The binder, an antibody Fv, covers a largely acidic surface of an acyl carrier protein from Burkholderiales, spanning parts of its helices and the adjoining loops. A computational interface score, not an experiment, lies behind every outcome here, and the structures are computed too.

Target: MSNKERYDQVFEKCFSVQPGVLDEKFVYNCIPAWDSVGHMGLIAALEEEFDIMMDTEDIIEFGSYTVGIEKLKKYGVDISA

Starting design: VH: QVQLQQSGADLVRPGASVKLSCTASGFTVTDDPIHWVKQRPEQGLEWIGRIKLRRGKTKYAPKFQDKATLTADTSSNTAYLQLSSLTSEDTAVYYCGRGSIMVSWGQGTTLTVSS VL: DIVMTQSQKLMSTSVGDRVSITCKASQIVYSNVAWYQQKPGQSPKPLIYLASTRHTGVPDRFTGSGSGTDFTLTINNVQSDDLADYFCLQNYDGLRTFGAGTKLELK

Here is the predicted structure of the unmutated complex.
């Protein structure tokens, strides 16, 4: 699977959403499941999937699907490829 | 300021176990994954595994699954690599590395397994 | 396991030359490749991650390129300080696999 497919699958599993909703408008709190508890669940799942550990600032600033793609570059993960 | 200080060279007999250390300064071992890498003379680098202490998770390369055990101690800010049932194949330099892209490396520990 | 193949074990060059060191993955790894430099008696030092992104402090004469399966580290204007072993690494599948290395030496 590509990194984009892996990234999307993490979101789909964490939030029980369809692939088509994952775009720049998919942001923290846009659905009830993406609250503070859901956020930490998402971060934990991404760290497991891509074998990274995000620092606190990046976790706090991870405000949307597209922001997350940019944040992962710092950890050597290219989603757009 | 970020440093990984590894334990000194060790000489051990076949069949024994050894525990190599990697002490962090300038960061806490809970903040980053700590990786371990083996290098034998005239051979390349082999990734052994890594520990993510904040998540309580370890991951090992299949070759090292039954050879290596990774632990850490937050009170001493030190990561450990334990190698069991030592053979001459375990004679190598062992490095620890910090972070998902291994941006900082320790100086290496030479392990010699000899009868 | 993903195998990283560096077919060039030893390369001879001259100061000022351009050198290209290759690395091939046994399956698609996209851009999840890093390069490391190791000088005799020293630990490895990071050069490149994400196939083409230079680590902080790495001179811009070091250039990474490629995606998918075929990757290249290019050293422009080789300096004597660049004489070392060079290793590629993949980090795509949750494991890490190094290439066997390429030694760069002076003619």

Numbering is sequential along each chain. Binder residues are marked VH or VL; unmarked residues are the target's.

## Design 1: CDR-H1

Imagine the starting design with only VH D32S. How would its affinity compare?

Prediction: Roughly unchanged. Aspartate and serine both only graze Met53, so the charge seems to matter little. The starting design remains the best design so far.

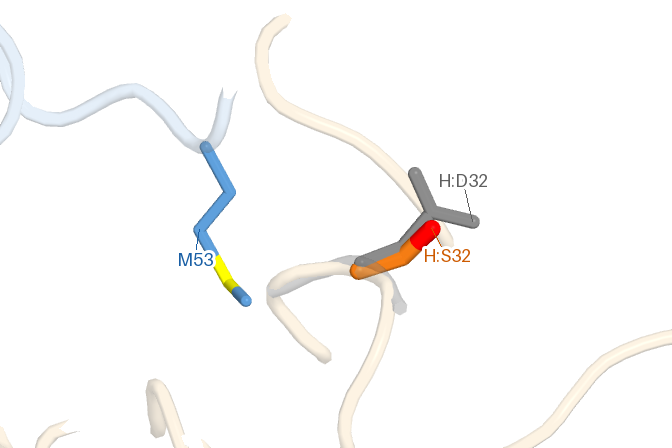
VH D32S beside Met53, with the old side chain gray, the new one orange and target residues blue. The close-ups each come from a single predicted structure, whose polar contacts are dashed; the description keeps to bonds found in a majority of the models.

## Design 2: CDR-L1

Would VL S31N hurt binding?

Prediction: No, likely no real effect. The serine rests against Asp78, and the longer asparagine hydrogen-bonds to it. Packing lost elsewhere, on Asn3, Lys73 and Ala81, may offset that gain. It is not kept.

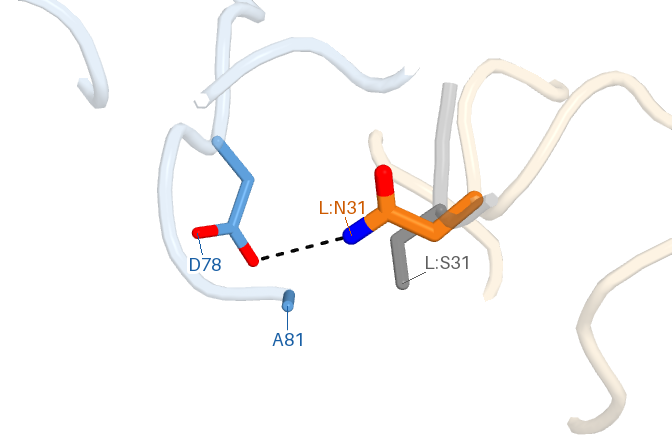
VL S31N with Asp78 and Ala81.

## Design 3: All three VH loops

Is binding enhanced by VH D31N/R55Y/G99Y?

Prediction: No, essentially unaltered. VH Asn31 packs more closely on Met53, but losing VH Arg55 removes a salt bridge to Glu47 and packing on Ala44. Neither tyrosine finds a steady partner, and the set is dropped.

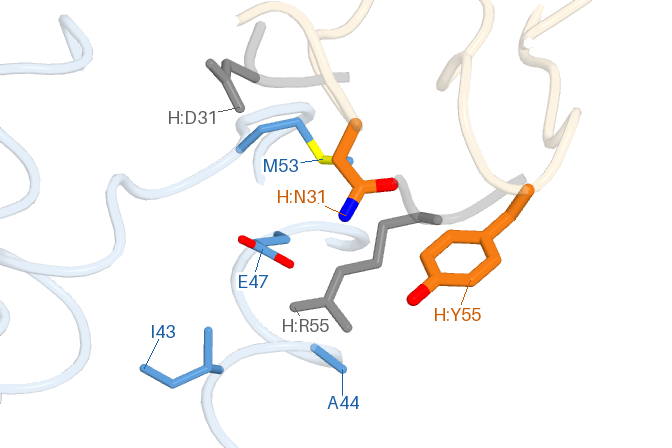
VH R55Y and D31N with Ala44, Glu47 and Met53.

## Design 4: CDR-H2

Is VH K57E favourable or unfavourable for binding?

Prediction: Unfavourable. The lysine forms a salt bridge with Glu48; with glutamate, the complex cannot be modelled confidently. Like charges probably repel here, so the lysine stays.

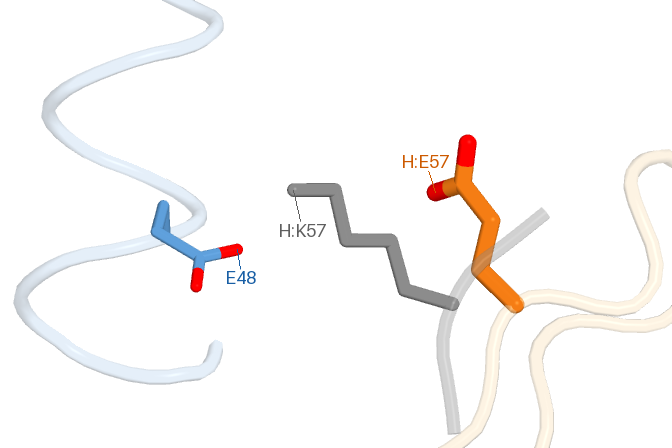
VH K57E near Glu48, laid onto the earlier design's pose.

## Design 5: CDR-H1 and CDR-L1

Is binding stronger or weaker with VH T30L/D31I and VL Y30L?

Prediction: Much weaker. The original VH residues only brush Met53, while VL Tyr30 lies against Ser2 and Ala81. With three aliphatic replacements, no reliable pose emerges and the cause cannot be singled out. All are discarded.

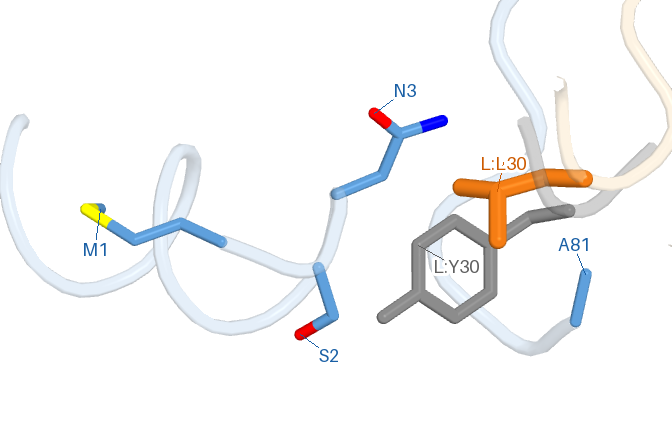
VL Y30L with Met1, Ser2, Asn3 and Ala81.

## Design 6: CDR-H2

How would affinity compare with VH R55Y alone?

Prediction: About the same. The arginine's contacts with Ala44 and Glu47 give way to a ring against Met53, and VH Arg54 also loses its Glu47 salt bridge. Hydrophobic packing may roughly repay the lost charge pairs. The arginine stays for now.

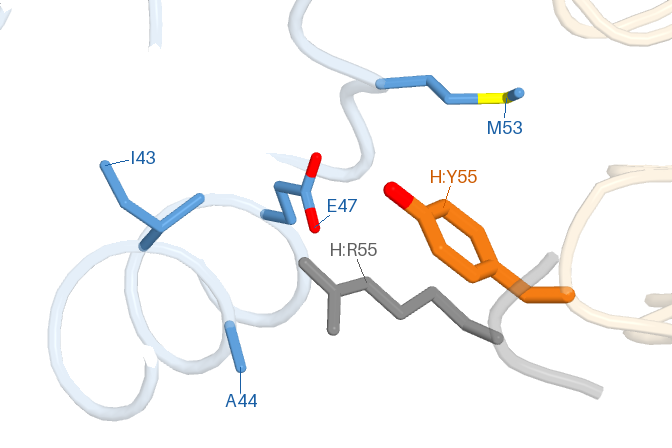
VH R55Y with Ala44, Glu47 and Met53.

## Design 7: CDR-H2

Would VH K52A hurt binding?

Prediction: No, likely no real effect. The lysine pairs with Asp51, hydrogen-bonds to the Glu47 and Ile52 backbones and packs on Met53; alanine merely grazes Met53. VH Arg55 switches its salt bridge to Glu48, but the contacts do not explain this tolerance. The lysine is retained.

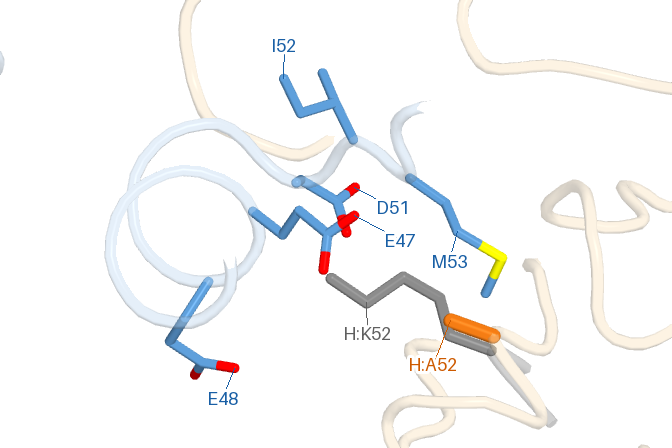
VH K52A with Glu47, Asp51, Ile52 and Met53.

## Design 8: CDR-H1, CDR-H2 and CDR-L3

Is binding enhanced by VH D31M/R55A with VL N91H?

Prediction: No, greatly diminished, with no dependable pose. Alanine can replace neither VH Arg55's salt bridge nor its bulk. The other substitutions enlarge residues skimming Met53 and Gly76, so crowding could also contribute. None is kept.

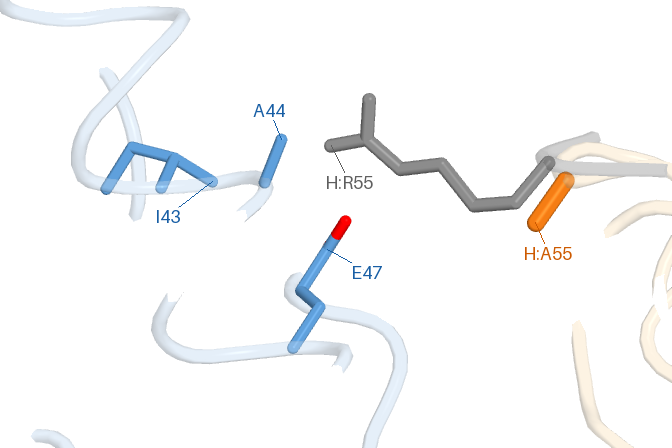
VH R55A with Ile43, Ala44 and Glu47.

## Design 9: CDR-H2, CDR-H3 and CDR-L1

Is VH K52R/S100T with VL N32Y favourable or unfavourable?

Prediction: Strongly unfavourable. Beforehand, VH Lys52 pairs with Asp51, VH Ser100 sits against Ile52 and VL Asn32 hydrogen-bonds to Asn3. Each replacement is larger and might not fit, though the modelled complex is too uncertain to tell. The starting design stands.

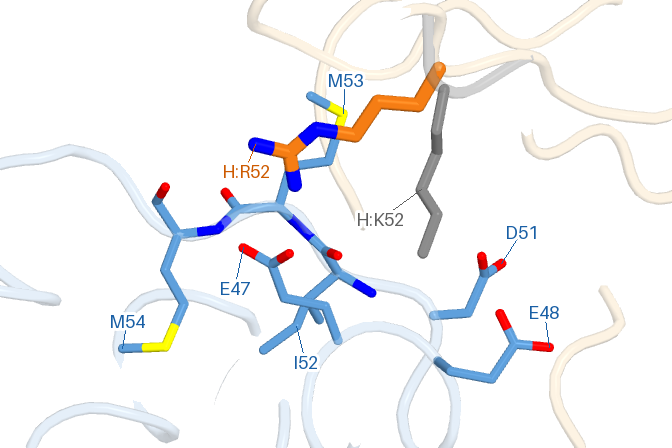
VH K52R near Glu47, Asp51, Ile52 and Met53, laid onto the earlier design's pose.

## Design 10: All three VH loops

Is binding stronger or weaker with VH D32S/R55Y/G99Y?

Prediction: Stronger. VH Tyr55 trades the arginine's salt bridge for a hydrogen bond to Glu47 and packs on Glu47 and Met53. Where glycine made no steady contact, VH Tyr99 hydrogen-bonds to Asp55 and leans on Tyr75. VH Arg98 also gains a salt bridge with Asp55.

VH D32S and R55Y were each neutral alone, and both tyrosines appeared in Design 3, so the combination seems to matter. Perhaps removing VH Asp32's charge eases the approach to Asp55. This becomes the best design so far.

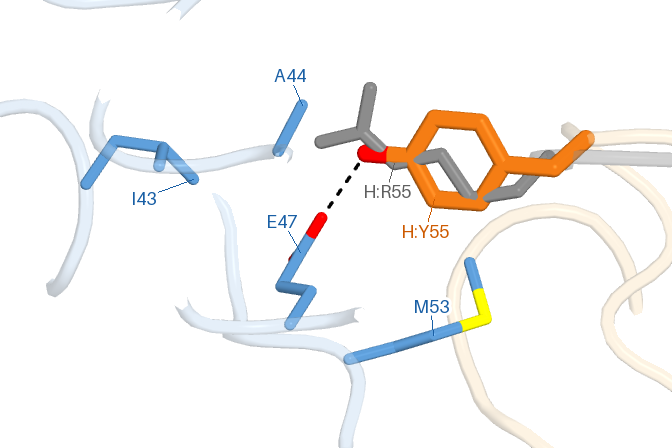
VH R55Y with Ala44, Glu47 and Met53.

## Design 11: CDR-H1

Imagine the best design so far with only VH P33A. How would its affinity compare?

Prediction: Lower. Proline packs on Met53, which alanine hardly reaches, and VH Tyr55 loses its hold on that methionine too. New contacts elsewhere apparently cannot make up for this hydrophobic cover. Proline stays.

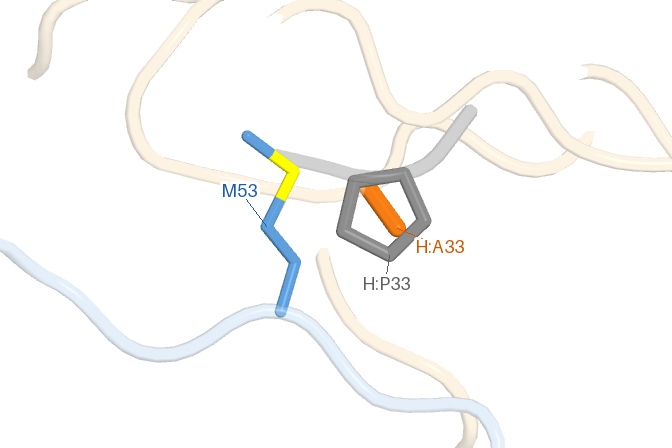
VH P33A beside Met53.

## Design 12: CDR-H1, CDR-H2 and CDR-L3

Would VH P33I/Y55R with VL G94S hurt binding?

Prediction: Yes, it should hurt. VH Ile33 still packs on Met53 and VL Ser94 moves against Asp51, but VH Arg55 keeps none of the tyrosine's contacts. Salt bridges to Glu48 and Asp55 also vanish. Losing the tyrosine, or the proline's rigidity, could be responsible. The set is dropped.

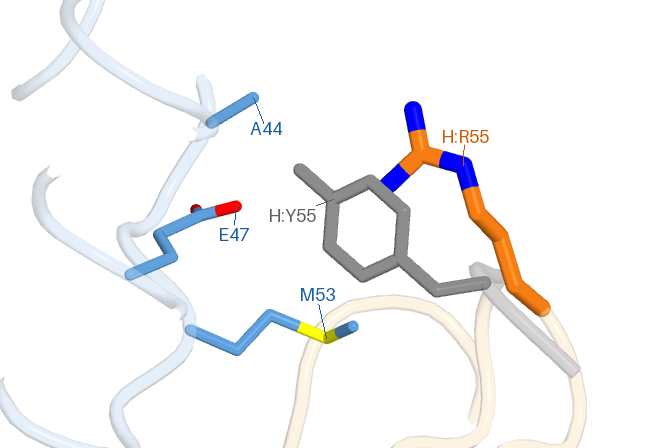
VH Y55R with Ala44, Glu47 and Met53.

## Design 13: CDR-H3, CDR-L1 and CDR-L2

Is binding enhanced by VH I101S with VL N32Y/L50T?

Prediction: No, sharply diminished, and the pose is unreliable. VH Ile101 covers Gly76, and VL Leu50 covers Lys73 and Gly76 to Asp78; smaller, polar residues plausibly weaken that packing. VL N32Y, which replaces Asn3's hydrogen-bond partner, is another suspect, shared with Design 9. None is carried forward.

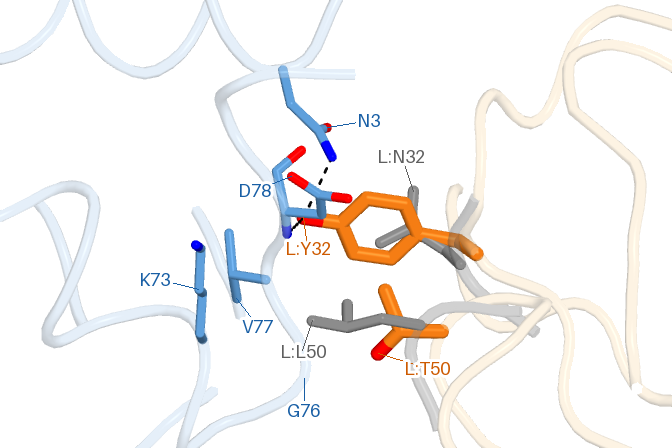
VL N32Y and L50T with Asn3, Lys73, Gly76, Val77 and Asp78.

## Design 14: CDR-H1, CDR-H3 and CDR-L1

Is VH D31N/V103T with VL S31N favourable or unfavourable?

Prediction: Favourable. VL Asn31 turns a glancing contact with Asp78 into a hydrogen bond, and VH Arg54 regains its Glu47 salt bridge. VH Asn31 still skims Met53 and Met54 but sheds a negative charge, which may suit this acidic surface. VH position 103 has no steady contact either way. VL S31N was neutral in Design 2, so credit remains shared. All three enter the best design so far.

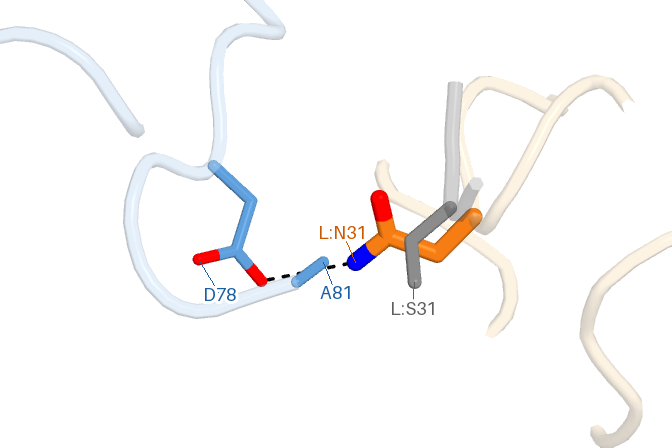
VL S31N with Asp78 and Ala81.

## Design 15: CDR-L3

Is binding stronger or weaker with VL G94S?

Prediction: Stronger. Like the glycine, the serine only brushes Asp51, but VL Asn91 gains a hydrogen bond to the Gly76 backbone. Serine may steady the loop, since it is less flexible. The substitution is kept, and its success alone suggests that Design 12's loss came from the VH substitutions.

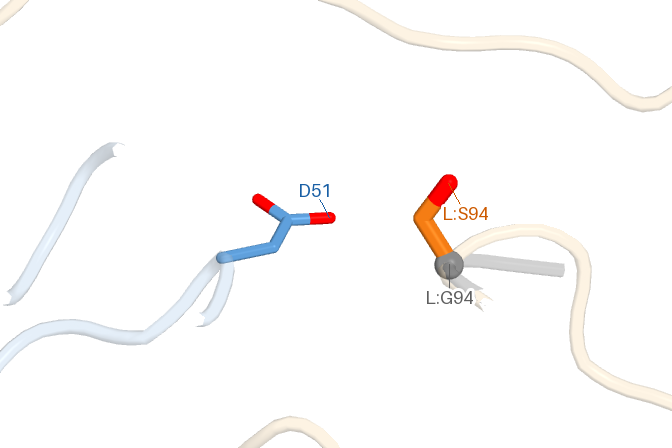
VL G94S beside Asp51.

## Design 16: CDR-H1 and CDR-L1

How would affinity compare after adding VH T28N/T30F and VL Y30D?

Prediction: Higher. VH position 28 remains out of contact, VH Phe30 grazes Met53 as the threonine did, and VL Asp30 gives up the tyrosine's faint contact with Met1 and Ser2. These contacts do not account for the gain. This becomes the best design so far.

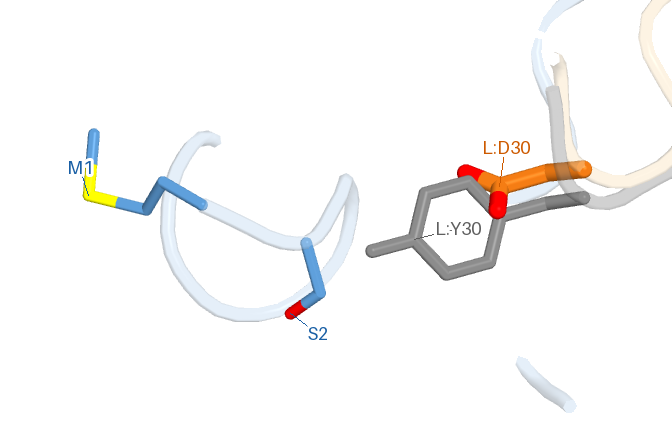
VL Y30D with Met1 and Ser2.

## Design 17: CDR-H2, CDR-H3 and CDR-L2

Would VH R54N/Y99L with VL L50E hurt binding?

Prediction: Yes, badly, leaving no trustworthy pose. Asparagine lacks the charge VH Arg54 offers Glu47, leucine lacks the hydroxyl VH Tyr99 offers Asp55, and glutamate brings negative charge to VL Leu50's place beside Asp78. Any of these could contribute, and none is kept.

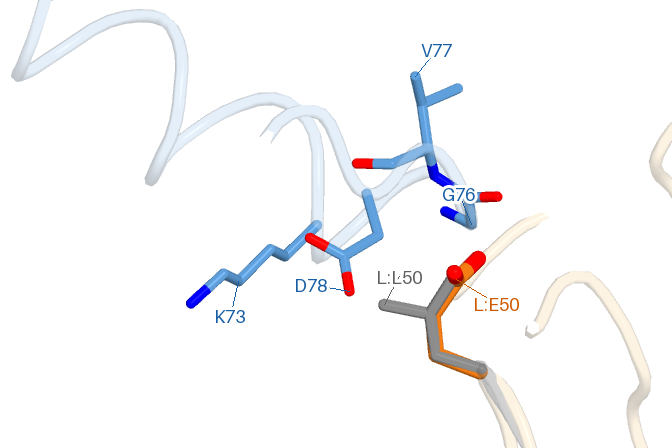
VL L50E near Lys73, Gly76, Val77 and Asp78, laid onto the earlier design's pose.

## The resulting binder

Design 16 is the best overall, with a confidently modelled interface and predicted binding far stronger than the starting design's. It carries VH T28N/T30F/D31N/D32S/R55Y/G99Y/V103T and VL Y30D/S31N/G94S.

Final design: VH: QVQLQQSGADLVRPGASVKLSCTASGFNVFNSPIHWVKQRPEQGLEWIGRIKLRYGKTKYAPKFQDKATLTADTSSNTAYLQLSSLTSEDTAVYYCGRYSIMTSWGQGTTLTVSS VL: DIVMTQSQKLMSTSVGDRVSITCKASQIVDNNVAWYQQKPGQSPKPLIYLASTRHTGVPDRFTGSGSGTDFTLTINNVQSDDLADYFCLQNYDSLRTFGAGTKLELK

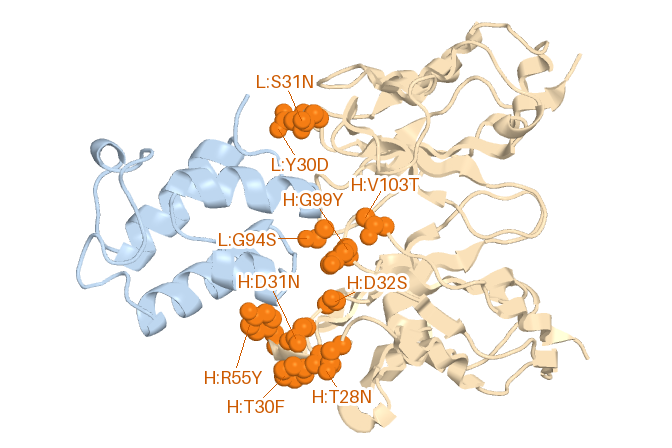
The whole final complex, with the target pale blue, the binder pale orange and side chains that differ from the start as orange spheres.

## What this target wants

The predictions favour positive charges facing the acidic residues: VH Arg54 at Glu47, VH Lys57 at Glu48, VH Arg50 and Lys52 at Asp51, and VH Arg98 at Asp55. Their weight varies, as VH Lys52 could be removed from the starting design without predicted loss.

They also favour hydrophobic cover: VH Pro33 and Tyr55 on Met53, VH Tyr99 on Tyr75, and VH Ile101 and VL Leu50 around Gly76. Tyrosine suits VH positions 55 and 99 in the right combination, packing while hydrogen-bonding to Glu47 and Asp55. Small polar residues complete the final model, with VL Asn31 bonding to Asp78, VL Ser94 to Asp51, and VH Ser100 and VL Asn91 to the Tyr75 and Gly76 backbones.

The predictions argue against a negative charge at VH 57 or alanine at VH 33. Less certainly, because these were tested only in groups, they discourage tyrosine at VL 32 and polar or acidic replacements for VL Leu50 and VH Ile101.